Target, a four-helix bundle protein from Zhouia (possibly one domain of it): MAGYNSNSITQHEIYKKAINIFGISRAIASYVGDDQSILHLHNSEIKKDNYSAYLVMESMSLSQKIIKLHISKEYSSKRKHIKSLEKAISKLNSYCEYLEYNYSQAKDYIHLLRREISLFSKEKFKWEKELLEK

Starting binder, a 67-residue minibinder: GDEELRERIEELLEEAEEALREKHGGDEERVEEDAQIVRDAVERVAERMGLATAVVFAASMVASLRS

Backbone model:
């Protein structure tokens, strides 16, 4: 009856993993950018600052894309959002690669994030099958 | 302080509801359901990462809904 929140997307594992990725990305950006704001990092003349901002912005988009996919009712819209989510994962991996090679002090953080992204991709695959079946 | 950040979050949640209303063409029941989902998402970010991060997340969510 009033149990609508027990099935909320925000309680789903896919969303929780996206939020974890967002949190880790913020920690990386704080470390790489010496606690500068995302706006300052984005507009910095230093490329590692720019990429740490891209990492945060793209990782934040994962949970938002999950929400948009969940609230979408049409198959064409769901497929579009699934594809967008795949592109977001690709961008995240690209940003991780850049920071790993160009800021070795962050390597351990980046390895943690890559592991979380891998786990997220596995959870995404399971979730997509559930969504497209219905 | 915190009260100012909470107030900003409420403003952004109202903007998100407006964006959802445009998206759903006046289906108010659907708008209310989806607005609650967005609110729950923002509150979870606030719980895990703090109110300032939740403001940024909410603003980004509004922009995403309007695109």
């Amino acid at each position: 009856m009033a149990g609508y929140n027990s099935n909320s997307i925000t309680q789903h594992e896919i969303y929780k993993k996206a939020i974890n990725i967002f949190g880790i990305s913020r920690a990386i950006a704080s470390y790489v950018g010496d606690d500068q704001s995302i706006l300052h990092l984005h507009n910095s003349e230093i490329k590692k600052d720019n990429y740490s901002a891209y990492l945060v912005m793209e990782s934040m988009s994962l949970s938002q894309k999950i929400i948009k996919l969940h609230i979408s009712k049409e198959y064409s819209s769901k497929r579009k959002h699934i594809k967008s989510l795949e592109k977001a994962i690709s961008k995240l991996n690209s940003y991780c690669e850049y920071l790993e090679y160009n800021y070795s002090q962050a390597k351990d953080y980046i390895h943690l994030l890559r592991r979380e992204i891998s786990l997220f991709s596995k959870e995404k695959f399971k979730w997509e099958k559930e969504l497209l079946e219905k | 302080g915190d009260e100012e950040l909470r107030e900003r979050i409420e403003e952004l949640l109202e903007e998100a509801e407006e964006a959802l209303r445009e998206k759903h063409g006046g289906d108010e029941e659907r708008v209310e359901e989806d607005a609650q989902i967005v609110r729950d998402a923002v509150e979870r970010v606030a719980e895990r990462m703090g109110l300032a991060t939740a403001v940024v997340f909410a603003a980004s969510m509004v922009a995403s809904l309007r695109s």

The site lay mainly on two target helices, one bearing Tyr15, Ile19, Asn20, Phe22, Gly23 and Arg26, the other Met60, Ser63, Gln64, Ile67, Lys68, His70 and Ile71, with Lys73 in the following loop. The starting binder met this partly hydrophobic surface with its helices 2 and 3. All structures and effects on binding described here were computed, not measured in a laboratory.

## Variant 1

The predicted effect of p.Val56Ala + p.Ser64Asn on affinity was detrimental. On binder helix 3, Val56 had rested against target Met60, which the shorter alanine only grazed. Asn64 kept the serine's hydrogen bonds to target Lys68 and added some packing, so lost hydrophobic contact seemed the likelier cost.

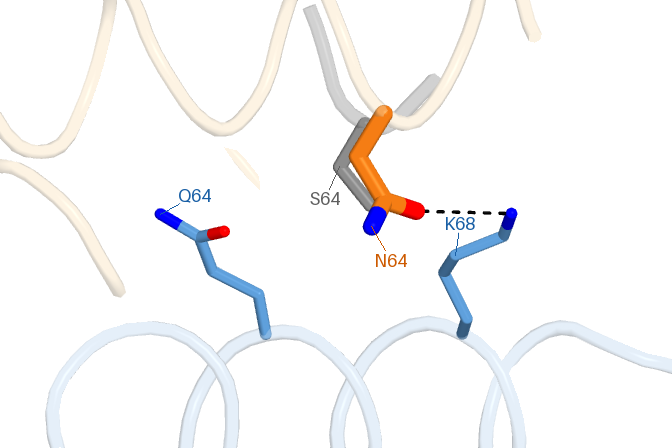
The p.Ser64Asn mutation near target Gln64 and Lys68, with the old side chain gray, the new one orange and target residues blue. Dashes in these pictures mark polar contacts in a single prediction; only those that persist from model to model count as bonds in the text.

## Variant 2

The p.Asp40Tyr + p.Val56Ile variant was expected to bind far more weakly than the best design so far, still the starting binder. On binder helix 2, Tyr40 lay against target Tyr4 and Thr10, where aspartate had only brushed Thr10. Ile56, although larger than valine, nearly lost target Met60, suggesting that shape mattered there. The contacts did not explain so large a drop.

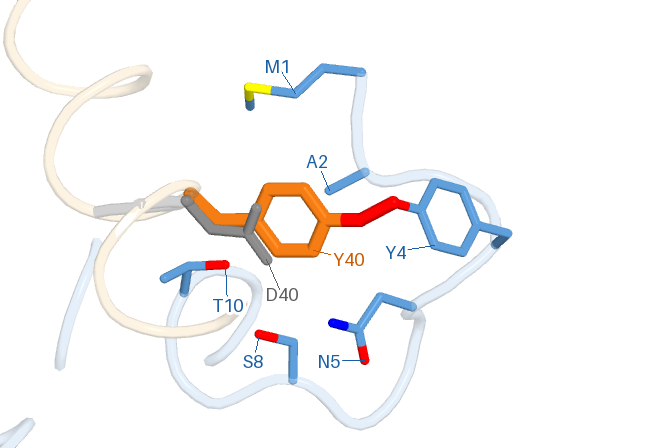
The p.Asp40Tyr mutation near target Tyr4, Asn5, Ser8 and Thr10.

## Variant 3

When introduced into the binder, p.Ser60Ala + p.Ser64His impaired predicted binding. Binder Ser60 had contacted target Met60 and hydrogen-bonded to Gln64, whereas alanine, lacking the hydroxyl, hardly reached either. His64 formed its own bond to target Gln64 but gave up the side-chain bond to Lys68. Either mutation could have been responsible.

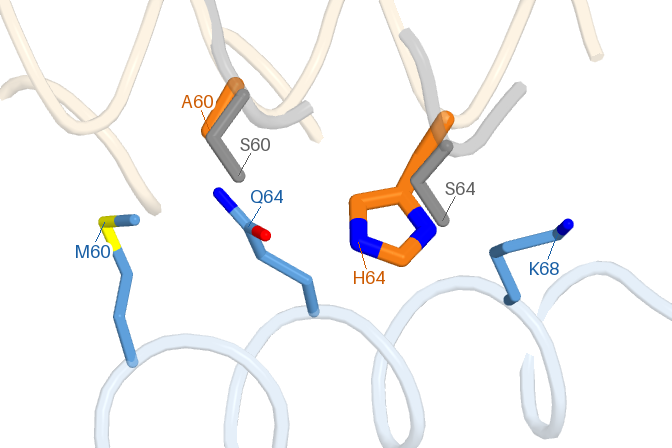
The p.Ser60Ala and p.Ser64His mutations near target Met60, Gln64 and Lys68.

## Variant 4

As a result of p.Asp34Ser + p.Phe57Pro + p.Met61Pro, predicted affinity fell sharply. The binder could no longer be placed reliably. Its Asp34 had touched target Ile71, its Phe57 had lain among target Phe22, Met60, Ser63 and Gln64, and its Met61 had covered target Gln64 and Ile67. Proline lacks the amide hydrogen a helix needs, so the substitutions probably disrupted helix 3 while removing large hydrophobic side chains.

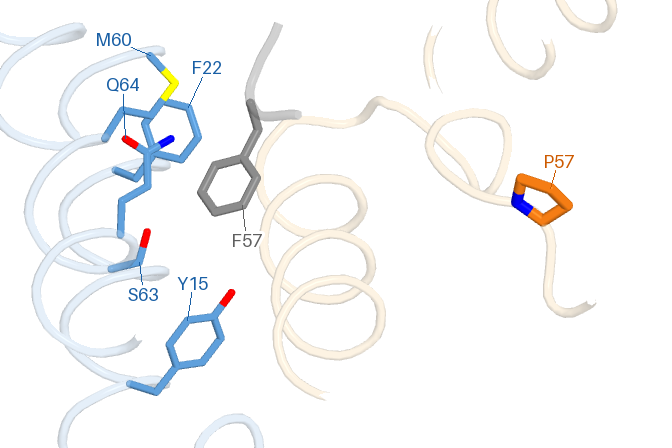
The p.Phe57Pro mutation, laid onto the earlier design's pose, near target Phe22, Met60, Ser63 and Gln64.

## Variant 5

The p.Ile37Ser + p.Arg48Tyr + p.Met49Trp variant was predicted to associate far less readily than the best design so far. No dependable binding arrangement emerged. Binder Arg48 had hydrogen-bonded to target Asn20, and binder Met49 had fitted against target Ile19, Phe22 and Gly23. Rigid rings may not have fitted where these flexible chains did. Serine also removed the hydrophobic bulk of binder Ile37, which had skimmed target Ile67 and Ile71.

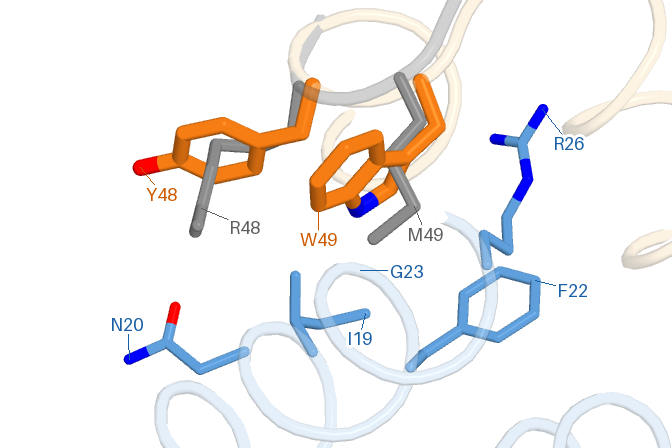
The p.Arg48Tyr and p.Met49Trp mutations near target Ile19, Asn20, Phe22, Gly23 and Arg26.

## Variant 6

The modelled effect of p.Glu33Leu + p.Arg44Val + p.Phe57Lys on affinity was severely detrimental. The binder's position became uncertain. Its Glu33 had had no consistent partner, while its Arg44 had lain along target Tyr15. The likeliest problem was Lys57, which would bring a charge into the greasy patch formed by target Phe22 and Met60.

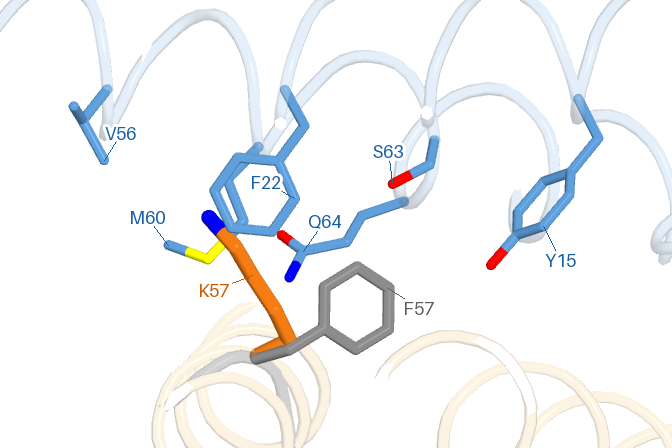
The p.Phe57Lys mutation, laid onto the earlier design's pose, near target Tyr15, Phe22, Met60 and Gln64.

## Variant 7

The p.Asp34Asn + p.Ser60Gly variant was expected to bind more strongly than the best design so far. Binder Asn34 stayed against target Ile71, now without a charge beside that hydrophobic residue. Gly60 gave up the serine's contact with target Met60 and its hydrogen bond to Gln64. Meanwhile, binder Ile37 settled onto target His70 and Ile71, and binder Met49 reached target Arg26. Shedding a charge and a side chain may have let the helices sit closer. Both mutations were carried forward.

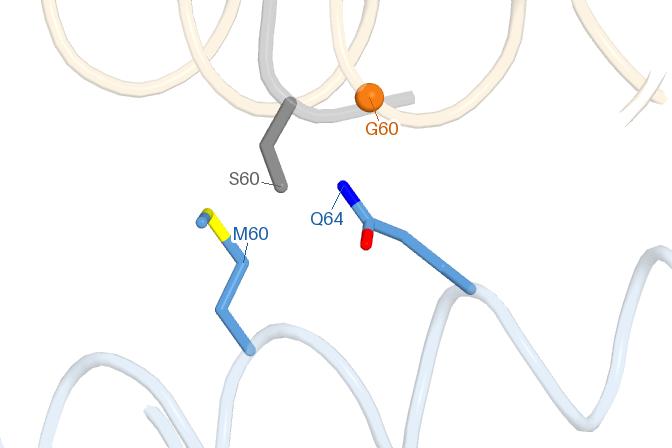
The p.Ser60Gly mutation near target Met60 and Gln64.

## Variant 8

Introducing p.Glu33Asp + p.Asn34Tyr impaired predicted binding. Binder position 33 had no lasting target contact with either acid. Tyr34 still met target Ile71, but binder Ile37 came away from target His70 and Ile71. The bulky ring may have propped this end of helix 2 off the surface.

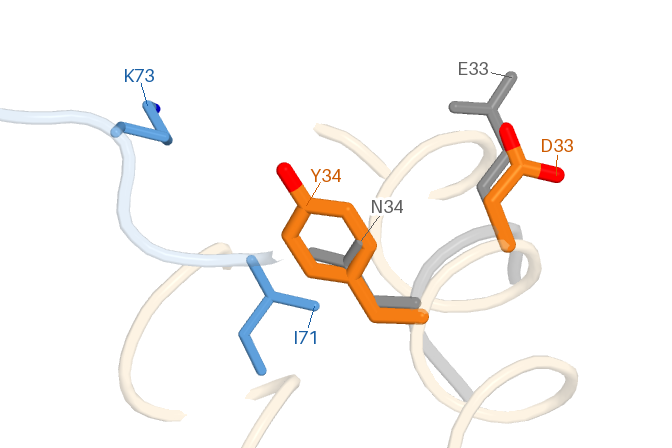
The p.Glu33Asp and p.Asn34Tyr mutations near target Ile71 and Lys73.

## Variant 9

With p.Leu20Asn + p.Val56Pro + p.Ser67Thr, computed affinity decreased steeply. Pro56 loosened the valine's contact with target Met60 and probably strained binder helix 3. On helix 1, polar Asn20 lost the leucine's light touch on target Ile71. The binder's terminal Thr67 only brushed target Lys68, as serine had.

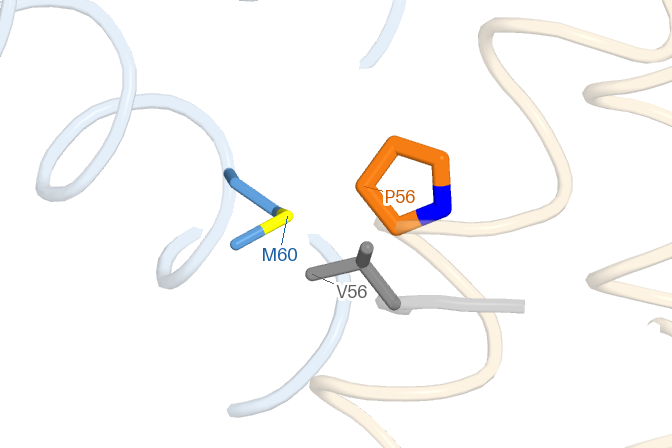
The p.Val56Pro mutation near target Met60.

## Variant 10

The p.Ile37Leu + p.Met49His variant was predicted to associate much less readily than the best design so far. It found no trustworthy placement. Binder Ile37 had nestled against target Ile67, His70 and Ile71, and leucine branches at a different carbon. Histidine put a polar ring where binder Met49 had spanned target Ile19, Phe22, Gly23 and Arg26. Both patches may have been disturbed at once.

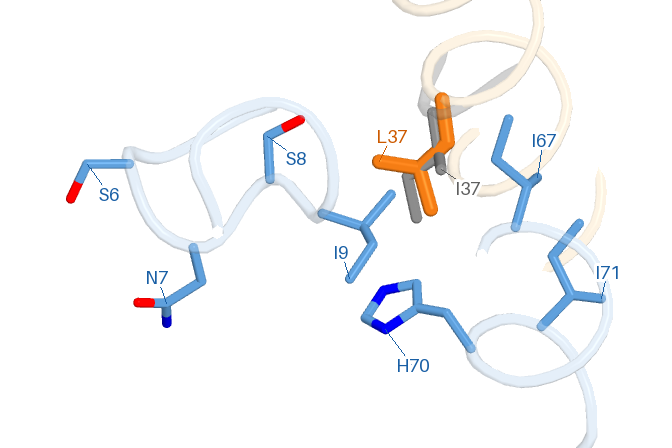
The p.Ile37Leu mutation near target Ile9, Ile67, His70 and Ile71.

## Variant 11

The predicted effect of p.Ala41Ile + p.Met49Trp on affinity was strongly detrimental. Binder Trp49 kept the methionine's partners. Ile41 remained on target Tyr15 and Ile67 and added Thr10, but the alanine's backbone hydrogen bond to Tyr15 disappeared. Binder Ile37 also lost target Ile67, His70 and Ile71. The tryptophan's bulk or the isoleucine's branching near the backbone may have levered helix 2 away.

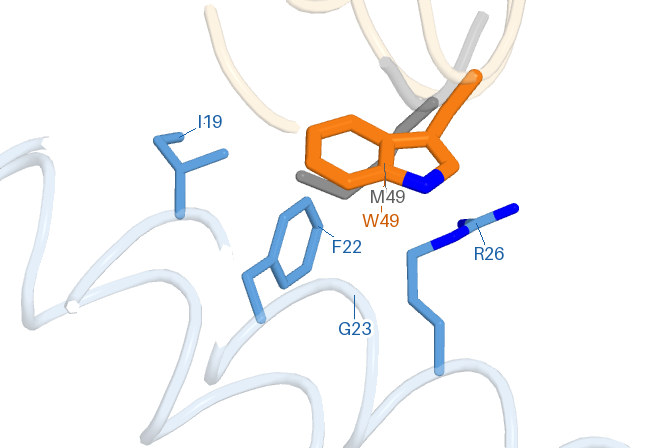
The p.Met49Trp mutation near target Ile19, Phe22, Gly23 and Arg26.

## Variant 12

The p.Leu20Ser + p.Ile37Leu variant was expected to bind far more weakly than the best design so far. Binder Leu37 lost target Ile67 and only skimmed His70, Ile71 and the stretch from Ser8 to Thr10, suggesting that it could not reproduce the isoleucine's fit. Ser20 lost the leucine's faint contact with target Ile71 and may also have weakened the binder's own core.

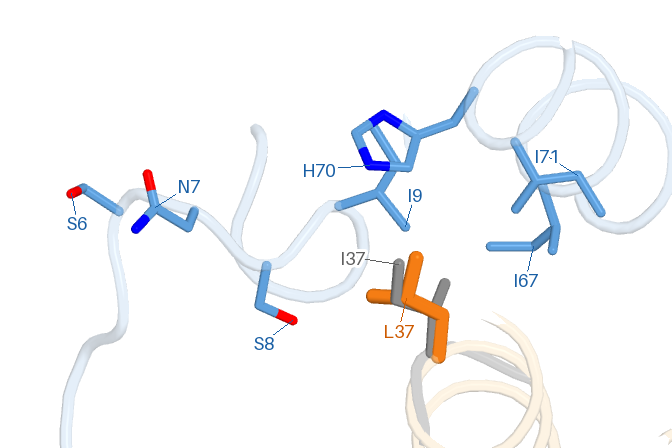
The p.Ile37Leu mutation near target Ser8, Ile9, Ile67, His70 and Ile71.

## Variant 13

When introduced, p.Ile37Tyr + p.Phe57His greatly impaired predicted binding. The complex could not be modelled with certainty. Tyrosine was probably too large for the space binder Ile37 had filled beside target Ile67, His70 and Ile71. Histidine kept a ring at binder position 57, but a smaller, more polar one, presumably ill suited to covering target Met60.

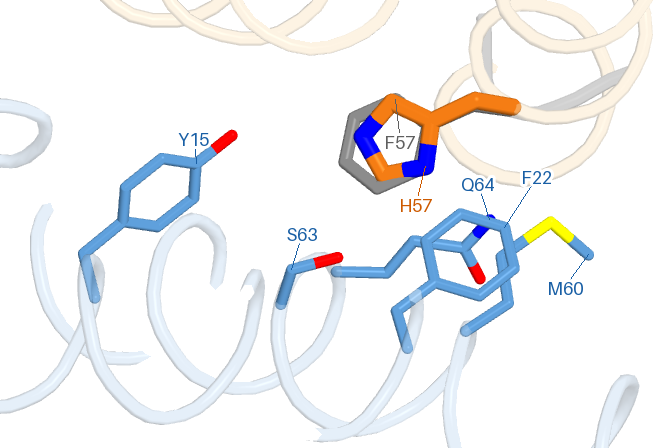
The p.Phe57His mutation near target Phe22, Met60, Ser63 and Gln64.

## Variant 14

As a result of p.Thr53Tyr + p.Gly60His, predicted affinity dropped sharply. On binder helix 3, Tyr53 stayed against target Phe22 and Arg26 but lacked the threonine's hydrogen bond to Arg26. His60 reached target Met60, while binder Met49 lost target Ile19. Large rings in place of small residues may have wedged the surfaces apart.

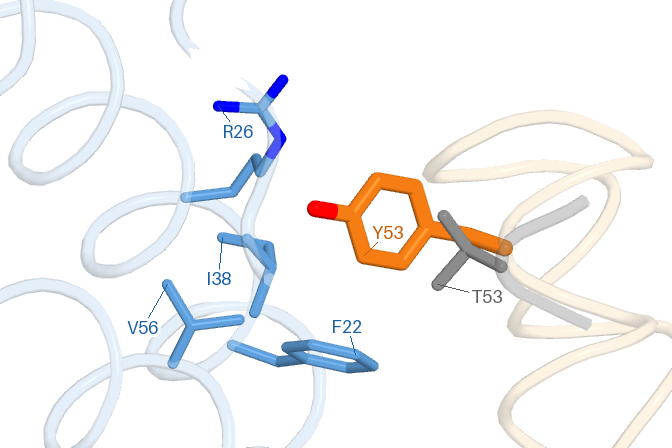
The p.Thr53Tyr mutation near target Phe22, Arg26, Ile38 and Val56.

## Variant 15

The p.Ala41Leu + p.Arg44Met variant was predicted to associate more readily than the best design so far. Binder Leu41 lost the backbone hydrogen bond to target Tyr15 but bridged Tyr15, Ile19 and Ile67. Uncharged Met44 lay on target Ile19, where arginine had lain on Tyr15. Fuller hydrophobic coverage was a plausible cause.

The binder also moved. Its Lys23 and His24 reached target Ile71, and its Asn34 hydrogen-bonded to target His70. Binder Ile37 left target His70 and Ile71, and binder Arg48 left target Ile19, so these contacts appeared dispensable in the new arrangement. Both mutations were kept.

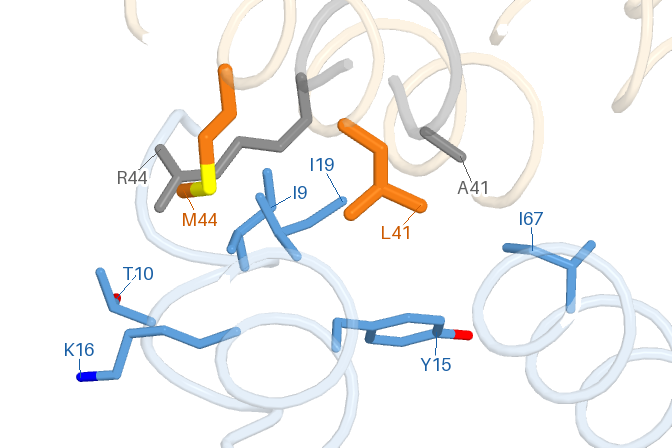
The p.Ala41Leu and p.Arg44Met mutations near target Tyr15, Lys16, Ile19 and Ile67.

## Variant 16

The computed effect of p.Glu32Gln + p.Glu33Asp on affinity was detrimental. Binder Glu33 had by then come to rest on target Tyr4, a contact the shorter aspartate lost. Position 32 stayed clear of the target before and after. The missing contact, or aspartate's weaker preference for helices, may have accounted for the decline.

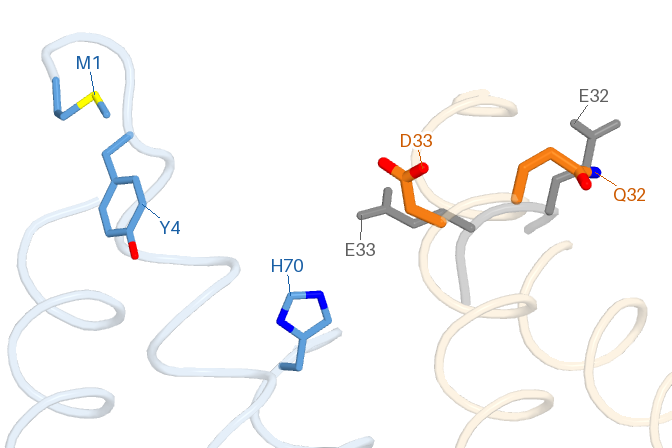
The p.Glu32Gln and p.Glu33Asp mutations near target Met1, Tyr4 and His70.

## Variant 17

The p.Lys23Glu + p.Asn34Val + p.Ser64Ala variant was expected to bind more strongly than the best design so far. Binder Val34 traded the asparagine's hydrogen bond to target His70 for packing against Ile67, His70 and Ile71, a largely nonpolar patch that seemed to suit a compact hydrophobe. Glu23 lost the lysine's contact with target Ile71, and Ala64 kept the serine's contacts with target Gln64 and Lys68.

Binder Val38 gained target Ile67. Binder Arg30 met target Ile71, bonded to the His70 backbone and no longer sat near the like charge of target Lys73. All three mutations were carried forward, with their separate contributions unresolved.

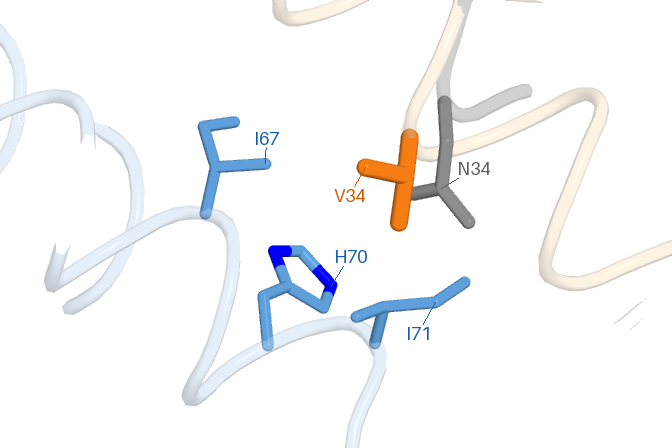
The p.Asn34Val mutation near target Ile67, His70 and Ile71.

## Variant 18

Introducing p.Leu20His + p.Ala64Leu impaired modelled binding. Binder Leu20 had by then sat firmly on target Ile71, which histidine only grazed. Leu64 spread across target Met60, Ser61 and Gln64 but lost the backbone hydrogen bond to Lys68. Binder Val45 gained target Ile19, while binder Arg30 and Val34 lost their hold on target His70, and binder Val38 left target Ile67. This end of the interface appeared to have loosened.

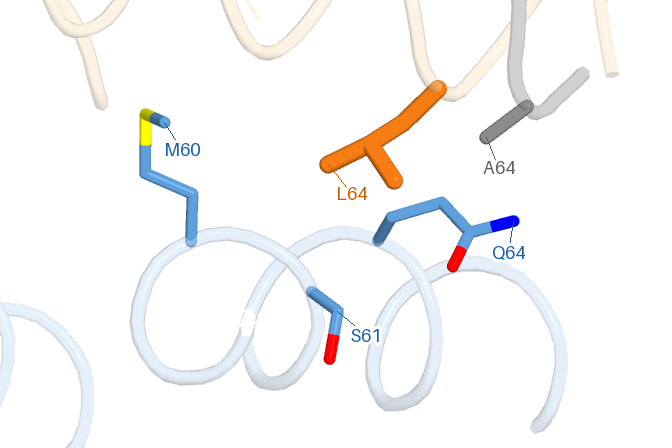
The p.Ala64Leu mutation near target Met60, Ser61 and Gln64.

## Variant 19

With p.Val31Ala + p.Ala64Arg, predicted affinity decreased greatly. Binder Arg64 added a hydrogen bond to target Gln64 but brought its positive charge close to target Lys65, a probable source of repulsion. On helix 2, Ala31 lost the valine's slight contact with target Ile71. The binder was displaced, and its Leu20 and Arg30 also left target Ile71, which new contacts with target Thr10 and His70 apparently did not offset.

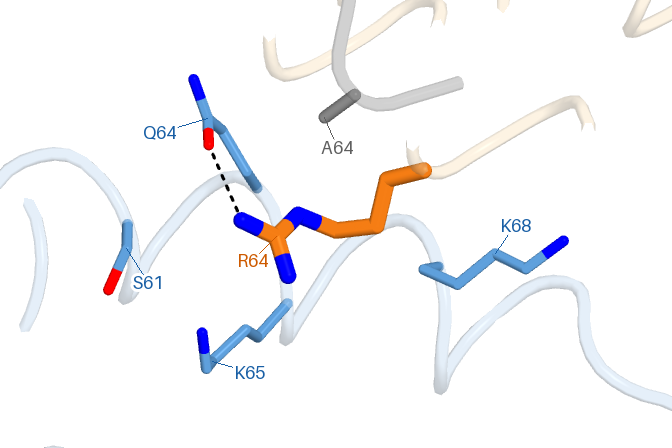
The p.Ala64Arg mutation near target Ser61, Gln64, Lys65 and Lys68.

## Final design

The best design overall was variant 17, which differed from the start by p.Lys23Glu + p.Asp34Val + p.Ala41Leu + p.Arg44Met + p.Ser60Gly + p.Ser64Ala. It was predicted to bind far better than the starting binder, with a confidently modelled interface.

Final binder: GDEELRERIEELLEEAEEALREEHGGDEERVEEVAQIVRDLVEMVAERMGLATAVVFAAGMVAALRS

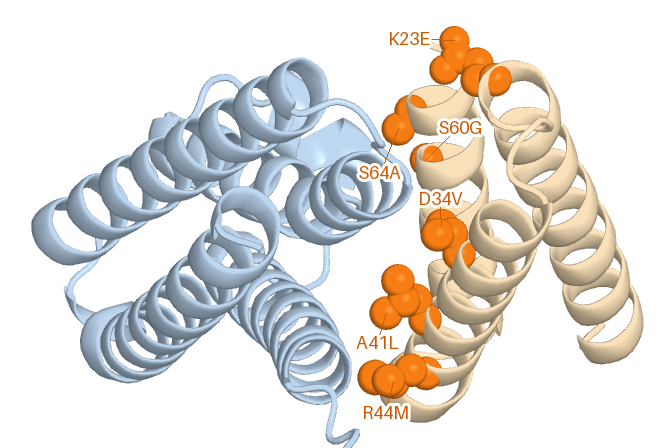
The whole final complex, with the target pale blue, the binder pale orange and the side chains that differ from the start as orange spheres.

## What this target wants from a binder

Mutations always came in groups, so preferences at single positions remained inferences. The predictions favored a continuous hydrophobic strip along binder helix 2. Val34, Ile37 and Val38 gathered around target Ile67, Leu41 and Met44 covered target Ile19, and Val45 and Met49 met target Phe22. Binder Leu20 and His24 closed over target Ile71.

On binder helix 3, they favored aromatic Phe57 against target Ile19, Phe22 and Met60, flexible Met61 on target Gln64 and Ile67, and valine at position 56. Small residues suited binder positions 60 and 64, whose backbones hydrogen-bonded to target Gln64 and Lys68, respectively.

Polar contacts lined the rim, pairing binder Asp27 with target Lys73, binder Arg30 with the target His70 backbone, binder Arg48 with target Asn20, binder Thr53 with target Arg26, and binder Ser67 with target Lys68.

The predictions disfavored proline in binder helix 3, polar residues at binder positions 20 and 57, and positive charge near target Lys65. They also disfavored replacing binder Ile37, even with leucine, and adding bulky rings at binder positions 34, 49, 53 or 60.